The target was thymidine kinase.

Target sequence: MGFNGSIQLILGPMFSGKSTELIRLLRRYQLAKYKCNIIKYSKDDRYGNDEFLYTHDKLSIPAISSKTLNEAYSHIIDVDVIGIDEGQFFPDIVNFSESMANIGKIVIIAALDGTYKRSPFNDILQLIPLSEKVIKLNAVCMNCCGEASFSKRISDEKEIEIIGGSEKYKSLCRKCYFMYKE

Starting binder sequence: MRKVTLYVFRYRGYPYVLVSEDGRPSLDEYREKGDRIRPANPRAGKELSPEEQEEALRALENAEDVIKLESVV

The predicted pose of the binder on its target:
């Protein structure tokens, strides 16, 4: 009775290559002639902006920046495979992903699973029992070069959702997470 | 940007979507405006004939399990 949908999660700390893995998987579907689109998080209320991510062979994957996933849906009704980057920032990540999978779409989500305090990041972990596949990537520990599973904030800011790069965060292994000092 | 509401529902076992700016239309409003119900998964459903469009709208009016999405165009 119709096409079977699914949810796949790509989890891991900052700098673990989650977005690259998302694009790799979407490229494979695109080569098999499925229509693919990426939804990227944006704080701004800018909708319908088309972006393209290029692969090695110059093929591109369309992208839409949006504040919520629901707001992007009108532009991707005909899409077979939906990629979601920075999934932890979308308040509707659970309901949207489940709804899309239930109508036969393939949903692939790249997201941080833990905050810099190693607590669950928003609603992302709620997706685990709803997903057909979950992988957790590691980064390279920025202190000892081992396998890094955790993001640590190195700035003085206390807010859970501070957007930043290596100037505010390091990906660290367990030992270095507790021992790191700048 | 214009706000729209998308109503996703099943008709004869397949997912369909109605895009509306003014909420869920009645059958009379649908006939007047000519809104279209389209497959929500083009790999699973087929375009509906005019008679099927009216049947699908009645199914939406009577449905208890409708996915409502607030979106923009």
């Amino acid at each position: 009775m119709g096409f079977n949908g699914s949810i796949q999660l790509i989890l891991g700390p900052m700098f673990s290559g989650k977005s690259t893995e998302l694009i790799r998987l979407l490229r494979r579907y695109q080569l098999a002639k499925y229509k693919c689109n990426i939804i990227k998080y944006s704080k701004d209320d800018r909708y319908g902006n088309d972006e393209f991510l290029y692969t090695h062979d110059k093929l591109s994957i369309p992208a839409i920046s949006s504040k919520t996933l629901n707001e992007a849906y009108s532009h991707i009704i005909d899409v077979d495979v939906i990629g979601i980057d920075e999934g932890q920032f979308f308040p509707d990540i659970v309901n949207f992903s489940e709804s899309m999978a239930n109508i036969g779409k393939i949903v692939i989500i790249a997201a941080l699973d833990g905050t810099y305090k190693r607590s669950p990041f928003n609603d992302i972990l709620q997706l685990i029992p709803l997903s057909e596949k979950v992988i957790k990537l590691n980064a390279v520990c920025m202190n000892c070069c081992g396998e890094a599973s955790f993001s640590k904030r190195i700035s003085d800011e206390k807010e859970i959702e501070i957007i930043g790069g290596s100037e505010k965060y390091k990906s660290l292994c367990r030992k270095c997470y507790f021992m790191y000092k700048e | 940007m214009r706000k729209v509401t998308l109503y996703v529902f099943r008709y004869r076992g397949y997912p369909y979507v109605l895009v509306s700016e003014d909420g869920r239309p009645s059958l009379d409003e649908y006939r007047e405006k000519g809104d279209r119900i389209r497959p929500a998964n083009p790999r699973a459903g087929k375009e509906l004939s005019p008679e099927e469009q009216e049947e699908a709208l009645r199914a939406l009016e009577n449905a208890e399990d409708v996915i409502k999405l607030e979106s923009v165009v």

Every structure and binding outcome described here was predicted by computation, and none was measured.

## Round 1

The binder received Val4 to Gln, Val19 to Phe and Ile67 to Gln. The strand residues Val4 and Val19 had grazed the target's Ser74 and Ile77, respectively, and Ile67 had rested on its Ser99.

The variant's predicted affinity decreased sharply, and the starting design remained the parent, the basis for the next round. No reliable complex emerged. Added polarity or bulk may have disturbed the strands.

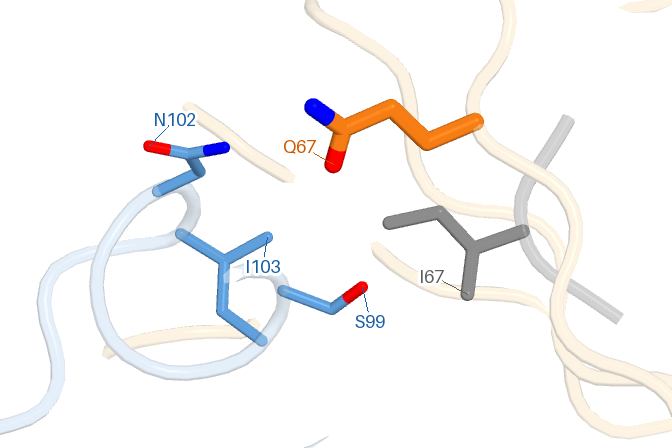
Ile67 to Gln near Ser99, Asn102 and Ile103, with the old side chain gray, the new one orange and target residues blue. The close-ups each come from a single predicted structure, whose polar contacts are dashed; the text goes by what most predictions agree on, which may be fewer bonds.

## Round 2

Met1 to Gln, Gly13 to Asp and Leu69 to Met came together. Met1 had touched the target's Tyr47, Gly13 had brushed its Met1, and Leu69 had lain against its Tyr73.

The substitutions kept predicted affinity near baseline, and the parent stayed. Gln1 retained Tyr47, Asp13 found no lasting partner, and Met69 reached the target's Asn70, Tyr73 and Met100. The binder's Arg43 lost a hydrogen bond to the target's Lys33 backbone. Position 69 apparently tolerated another hydrophobic residue.

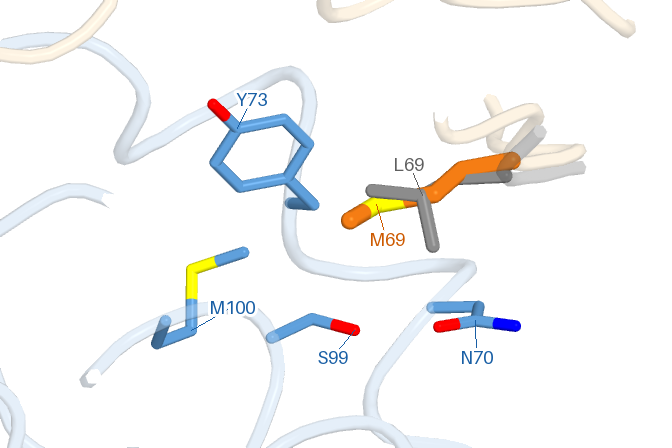
Leu69 to Met beside the target's Asn70, Tyr73 and Met100.

## Round 3

Pro42 to Arg changed a binder loop residue that had leaned on the target's Asp78.

The binder's modelled hold tightened, and this variant became the parent. Arg42 lay against the target's Asp78 and Asp80, hydrogen-bonded to the Asp78 backbone and formed a salt bridge with Asp80. A long, positive side chain probably suited this acidic loop well enough to outweigh the loss of Arg43's bond to the target's Lys33.

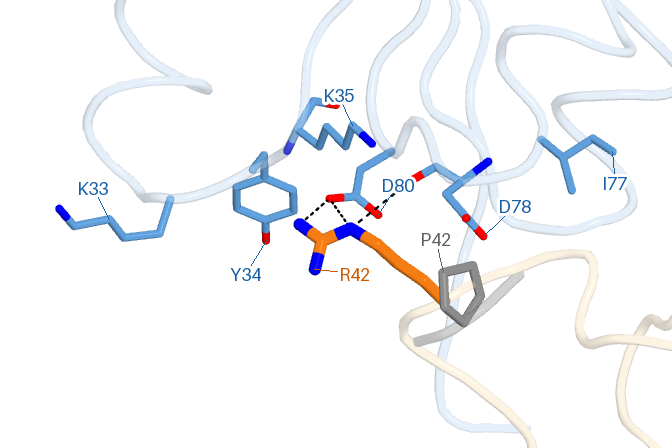
Pro42 to Arg near the target's Lys35, Asp78 and Asp80.

## Round 4

Met1 to Ile was combined with Arg42 to Lys and Arg43 to Met. Met1 had touched the target's Tyr47, and both arginines had formed salt bridges with its Asp80.

The predicted interaction suffered badly, and the parent was kept. Ile1 still met Tyr47. Lys42 and Met43 bonded to Asp80 through their backbones, but the salt bridges vanished, as did the one between binder Arg38 and target Asp78. Lost charge pairing was a likely cause, and lysine's positive charge did not preserve it here.

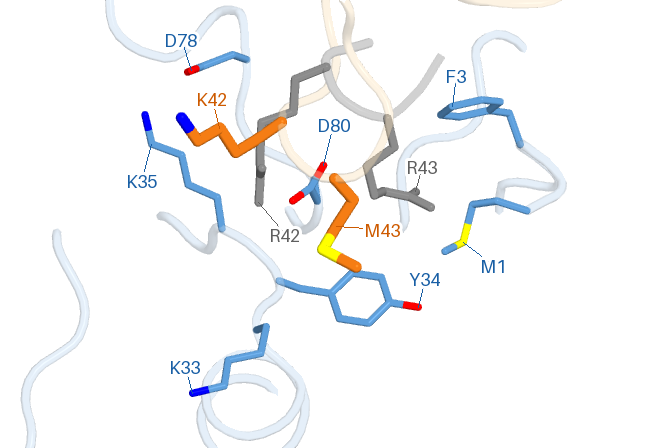
Arg42 to Lys and Arg43 to Met near the target's Tyr34, Lys35, Asp78 and Asp80.

## Round 5

The binder took Pro39 to Glu and Val73 to Tyr. Loop residue Pro39 had skimmed the target's Ile77 and Asp78, and the terminal Val73 its Ser74 and His75.

Computed affinity decreased steeply, leaving the parent in place. The variant could not be placed with confidence. Glutamate may have been repelled by Asp78, or tyrosine may have been too large.

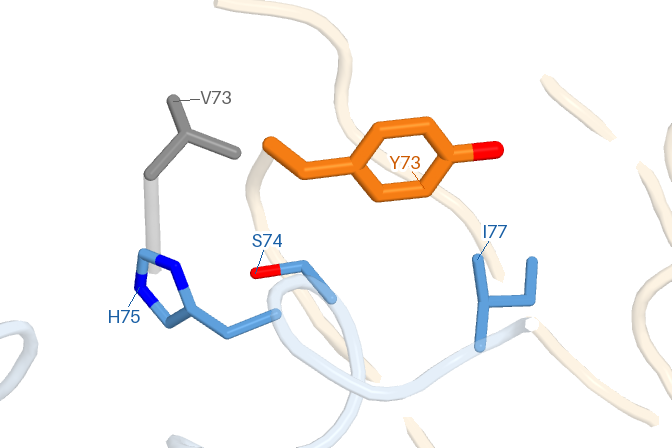
Val73 to Tyr near the target's Ser74, His75 and Ile77.

## Round 6

Val8 to Ile altered the binder's first strand, where valine had rested against the target's Tyr73 and Ile103.

Relative to the parent, the substitution left predicted affinity about level, and it was not adopted. Ile8 met the same residues, suggesting that this hydrophobic patch accepted an extra carbon without rewarding it.

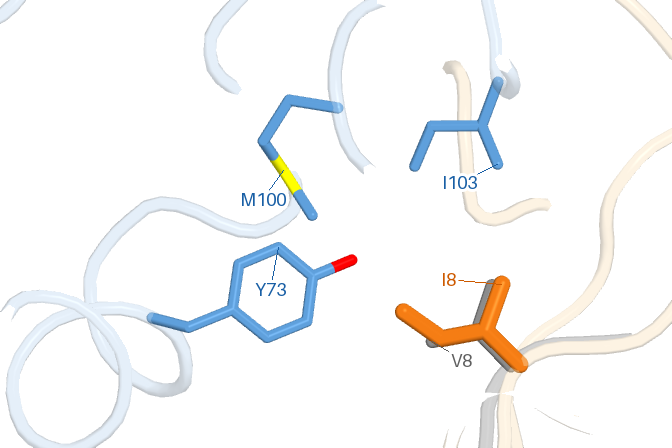
Val8 to Ile near the target's Tyr73, Met100 and Ile103.

## Round 7

Gly13 to Met added a side chain to a binder loop that had only brushed the target's Met1.

The modelled hold was essentially unchanged, and the parent stood. Like aspartate earlier, Met13 made no persistent contact, so this position probably lay outside the working interface.

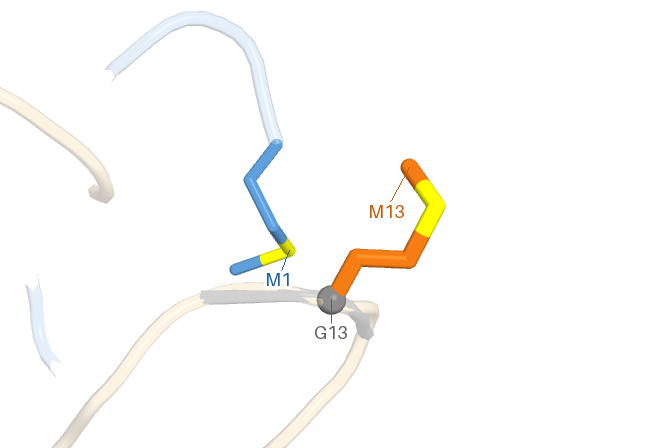
Gly13 to Met near the target's Met1.

## Round 8

Ala44 to Val was paired with Ile67 to Val. In the parent, Ala44 had touched the target's Phe3, and Ile67 its Ser99.

The predicted interaction was largely unaffected, and neither substitution was retained. Val44 reached the target's Gly2 as well as Phe3, while the shorter Val67 drew back from Ser99. Contacts elsewhere shifted both ways, so small gains and losses may have cancelled.

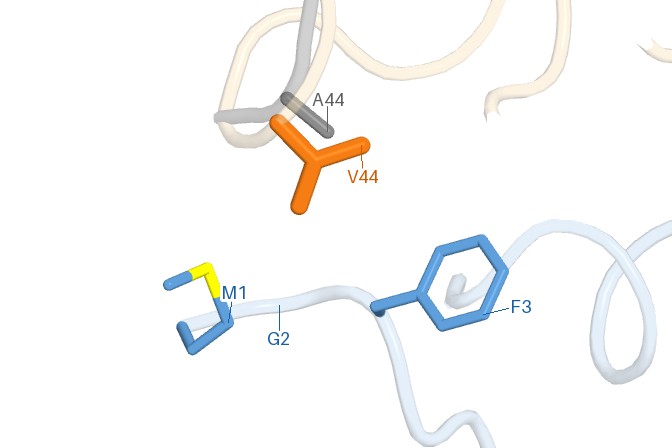
Ala44 to Val beside the target's Met1, Gly2 and Phe3.

## Round 9

This round brought Val8 to Met, Arg42 to Asn and Val73 to Ser. Val8 had contacted the target's Tyr73 and Ile103, Arg42 its Asp78 and Asp80, and Val73, faintly, its Ser74 and His75.

Predicted affinity decreased greatly, so the parent continued. No dependable binding arrangement was found. Neutral asparagine could not replace arginine's salt bridge, though the other substitutions may have contributed.

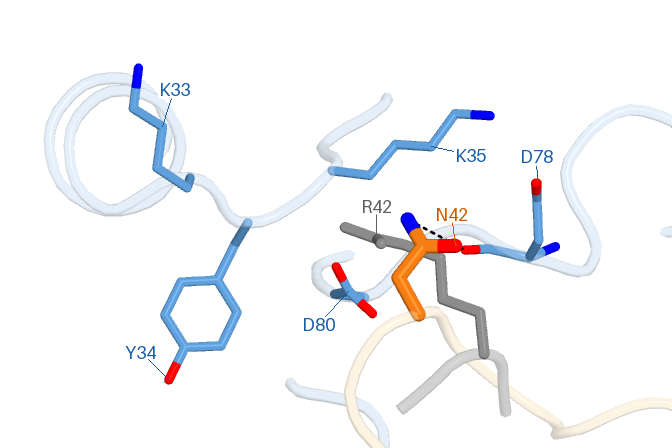
Arg42 to Asn near the target's Asp78 and Asp80.

## Round 10

Val8 to Thr accompanied Ala40 to Glu. Val8 had lain against the target's Tyr73 and Ile103, and the backbone of Ala40 had hydrogen-bonded to its Lys105.

Against the parent, the pair lowered computed affinity drastically and was discarded. The binder's position became uncertain. A hydroxyl on a hydrophobic patch, or an acid near the target's aspartates, could have been responsible.

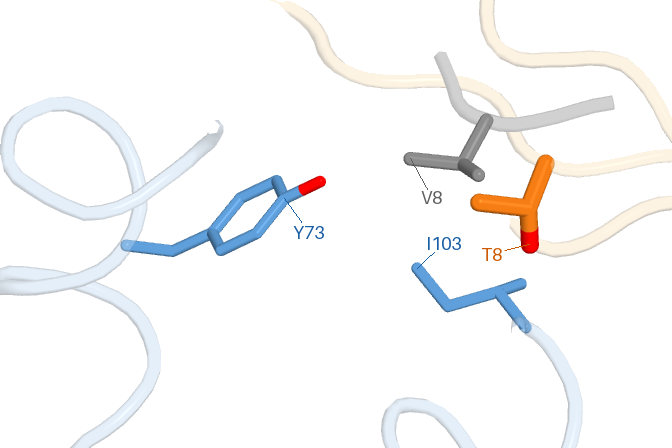
Val8 to Thr near the target's Tyr73 and Ile103, with the variant laid onto the parent's pose.

## Round 11

Arg38 to Phe replaced a binder loop residue that had formed a salt bridge with the target's Asp78.

The predicted hold loosened, and the parent was retained. Phe38 found no stable contact, and binder Val8 slipped off target Tyr73. As the only substitution, it pointed to the value of Arg38's charge pairing, which an aromatic ring could not supply.

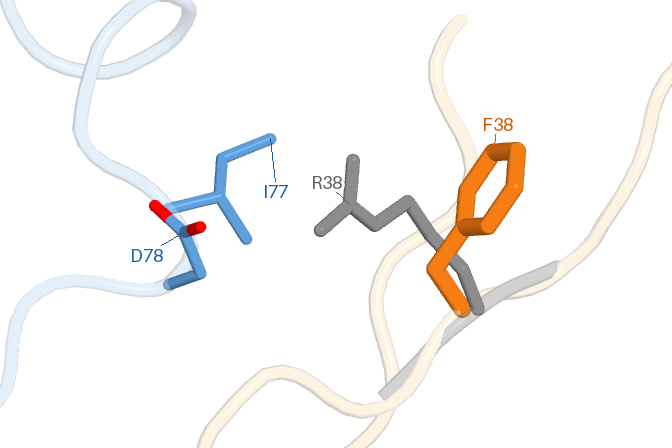
Arg38 to Phe near the target's Ile77 and Asp78.

## Round 12

Pro15 to Asn, Arg42 to Leu and Leu69 to Gln were made together. The original residues had met the target at Ile103, at Asp78 and Asp80, and at Tyr73, respectively.

The modelled interaction suffered severely, and the parent stayed. No trustworthy complex was obtained. The chemistry was plausibly mismatched throughout, with amides facing hydrophobic residues and leucine facing acids.

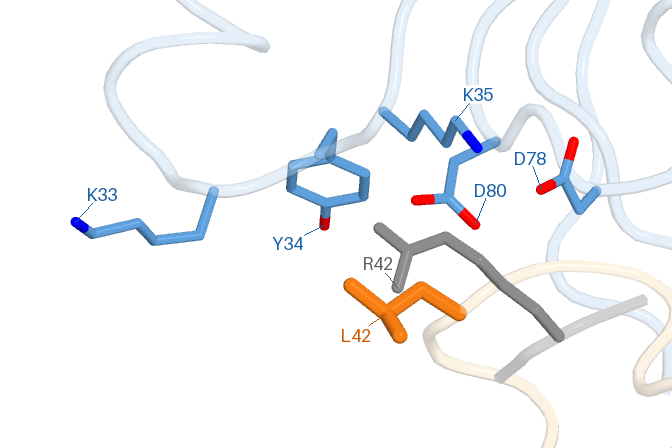
Arg42 to Leu near the target's Asp78 and Asp80.

## Round 13

The binder's strands received Val19 to Tyr, Leu69 to Lys and Ser71 to His. Val19 had grazed the target's Ile77, Leu69 had contacted its Tyr73, and Ser71 had hydrogen-bonded to its Asn70, Glu71 and Ser74.

Predicted affinity decreased by a wide margin, and the parent remained. The variant had no well-defined placement. Histidine may have crowded serine's snug site, lysine may have suited Tyr73 poorly, or tyrosine may have been too bulky.

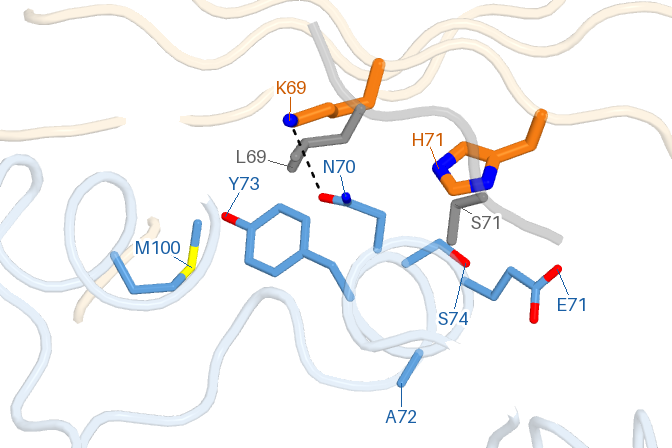
Ser71 to His and Leu69 to Lys near the target's Asn70, Glu71, Tyr73 and Ser74.

## Round 14

Arg38 to Lys came with Glu70 to Arg. Arg38 had paired with the target's Asp78, while Glu70 had only skirted its Asn70 and Glu71.

The substitutions lowered predicted affinity from the parent's level and were dropped. Lys38 merely brushed the target's Ile77, Arg70 stayed peripheral, and binder Val8 lost target Tyr73. The missing salt bridge was the likeliest cause, perhaps because lysine lacked arginine's reach.

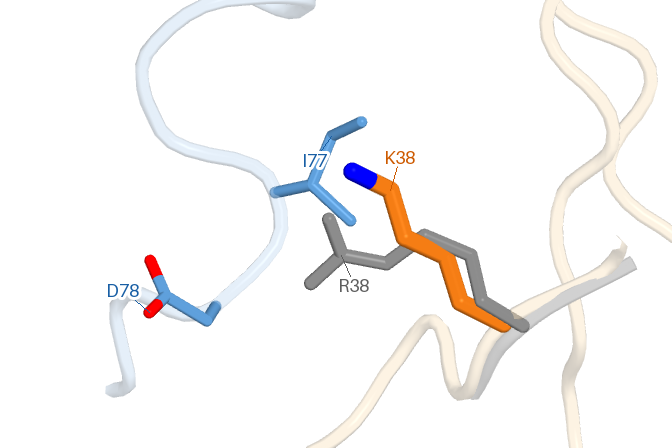
Arg38 to Lys near the target's Ile77 and Asp78.

## Round 15

Pro39 to Trp was joined by Glu70 to Leu. Pro39 had lightly touched the target's Ile77 and Asp78, and Glu70 its Asn70 and Glu71.

The computed hold loosened, so the parent was kept. Leu70 remained marginal. Trp39 settled against Asp78, and the binder's Arg38 lost its salt bridge to that residue. The large ring may have displaced a more useful contact.

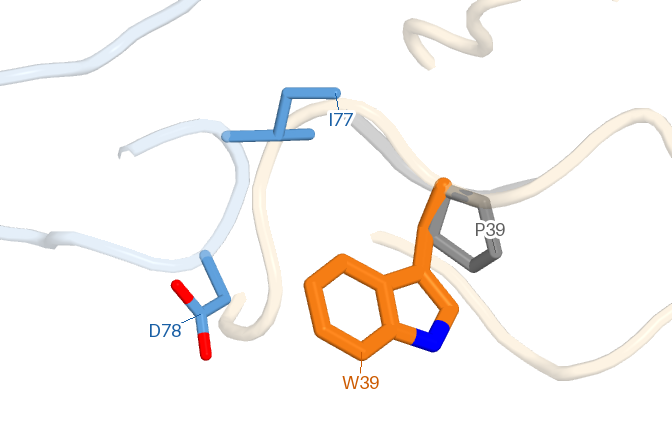
Pro39 to Trp near the target's Ile77 and Asp78.

## Round 16

Leu6 to Phe and Leu69 to Ile changed two binder strands. Leu6 had lain across the target's Tyr73, Ser74 and Ile77, and Leu69 against its Tyr73.

The predicted interaction benefited, and this variant became the parent. Phe6 kept leucine's partners, and Ile69 added the target's Asn70. Elsewhere, binder Val8 left Tyr73, Val17 left Ile77, and Ala40 lost its bond to target Lys105. A closer hydrophobic fit around Tyr73 may have outweighed these losses, though neither substitution was tested alone.

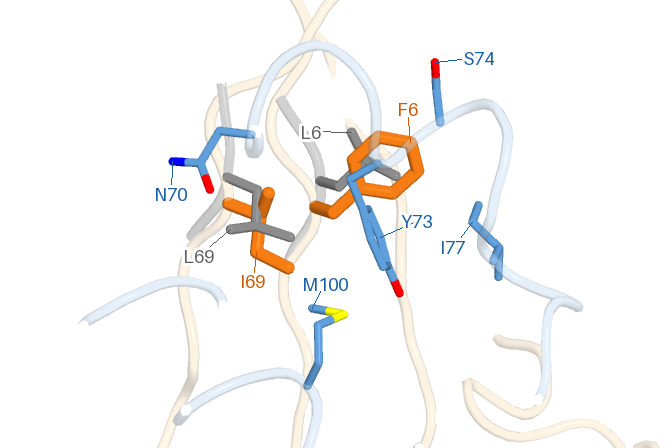
Leu6 to Phe and Leu69 to Ile near the target's Asn70, Tyr73, Ser74 and Ile77.

## Round 17

The binder took Tyr14 to Trp, Arg42 to His and Ile69 to Asn. Tyr14 had grazed the target's Gly2, Arg42 had engaged its Asp78 and Asp80, and Ile69 its Asn70 and Tyr73.

Modelled affinity decreased sharply, and the parent stood. No convincing complex formed. Short, mostly neutral histidine was probably a poor stand-in for arginine, and asparagine may have weakened the hydrophobic contact with Tyr73.

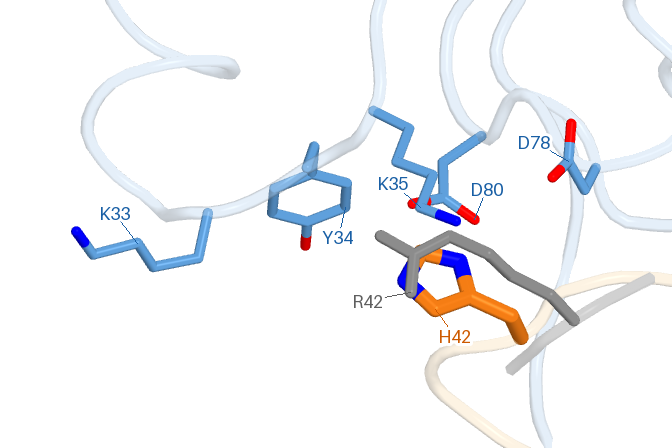
Arg42 to His near the target's Asp78 and Asp80.

## Round 18

Val8 to Ile was combined with Tyr14 to Thr and Glu70 to Pro. Val8 had contacted the target's Ile103, while Tyr14 had skimmed its Gly2, and Glu70 its Asn70 and Glu71.

With the parent as baseline, the substitutions raised predicted affinity and were carried forward. Ile8 spanned the target's Tyr73 and Ile103, Thr14 had no lasting partner, and Pro70 stayed peripheral. Regaining Tyr73 may have helped, but Val8 to Ile alone had made little difference in an earlier parent, so the contacts did not settle the cause.

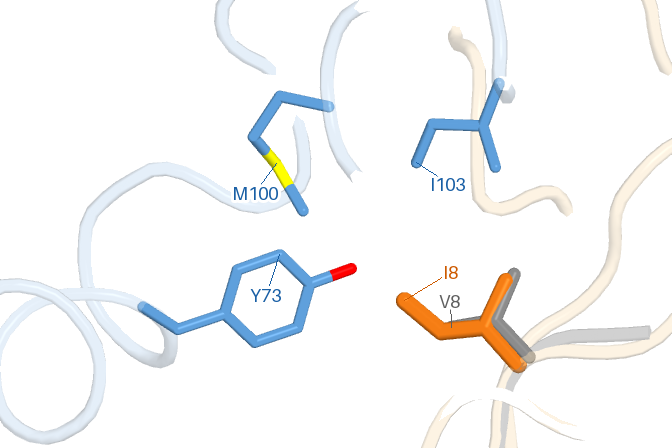
Val8 to Ile near the target's Tyr73, Met100 and Ile103.

## What the predictions favored

The round 18 variant was the best overall, with a confidently modelled interface and far stronger predicted binding than the start. It carried Leu6 to Phe, Val8 to Ile, Tyr14 to Thr, Pro42 to Arg, Leu69 to Ile and Glu70 to Pro.

Final binder sequence: MRKVTFYIFRYRGTPYVLVSEDGRPSLDEYREKGDRIRPANRRAGKELSPEEQEEALRALENAEDVIKIPSVV

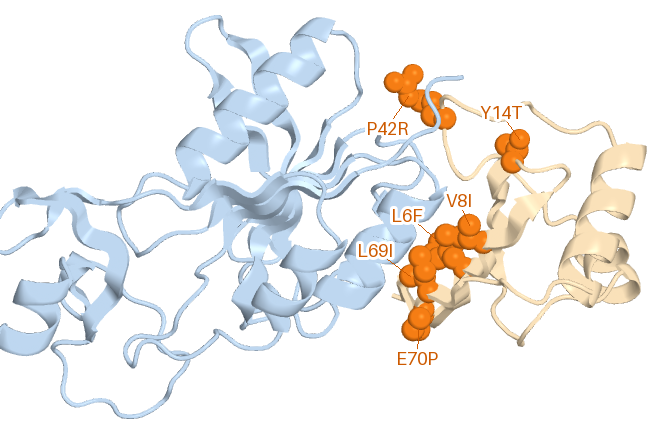
The final complex, with the target pale blue, the binder pale orange and the side chains that differ from the start as orange spheres.

On the target's helices, the predictions favored hydrophobic side chains at binder positions 6, 8 and 69, covering Tyr73, Ile77 and Ile103. The binder's Pro15 and Ile67 extended this surface. Its Arg10, Asn41 and small Ser71 hydrogen-bonded to the target's backbone at Asn102, Ile103 and Asn70, respectively.

At the target's acidic loop, they favored arginine at binder positions 38 and 42, paired with Asp78 and Asp80, with Arg43 alongside against the target's Tyr34 and Asp80. The substitutions to avoid were those replacing these arginines, even with lysine. More tentatively, since they appeared only in combinations, the predictions also disfavored polar residues at binder positions 8 and 69, acids at 39 and 40, and bulky rings at 19, 39 and 71.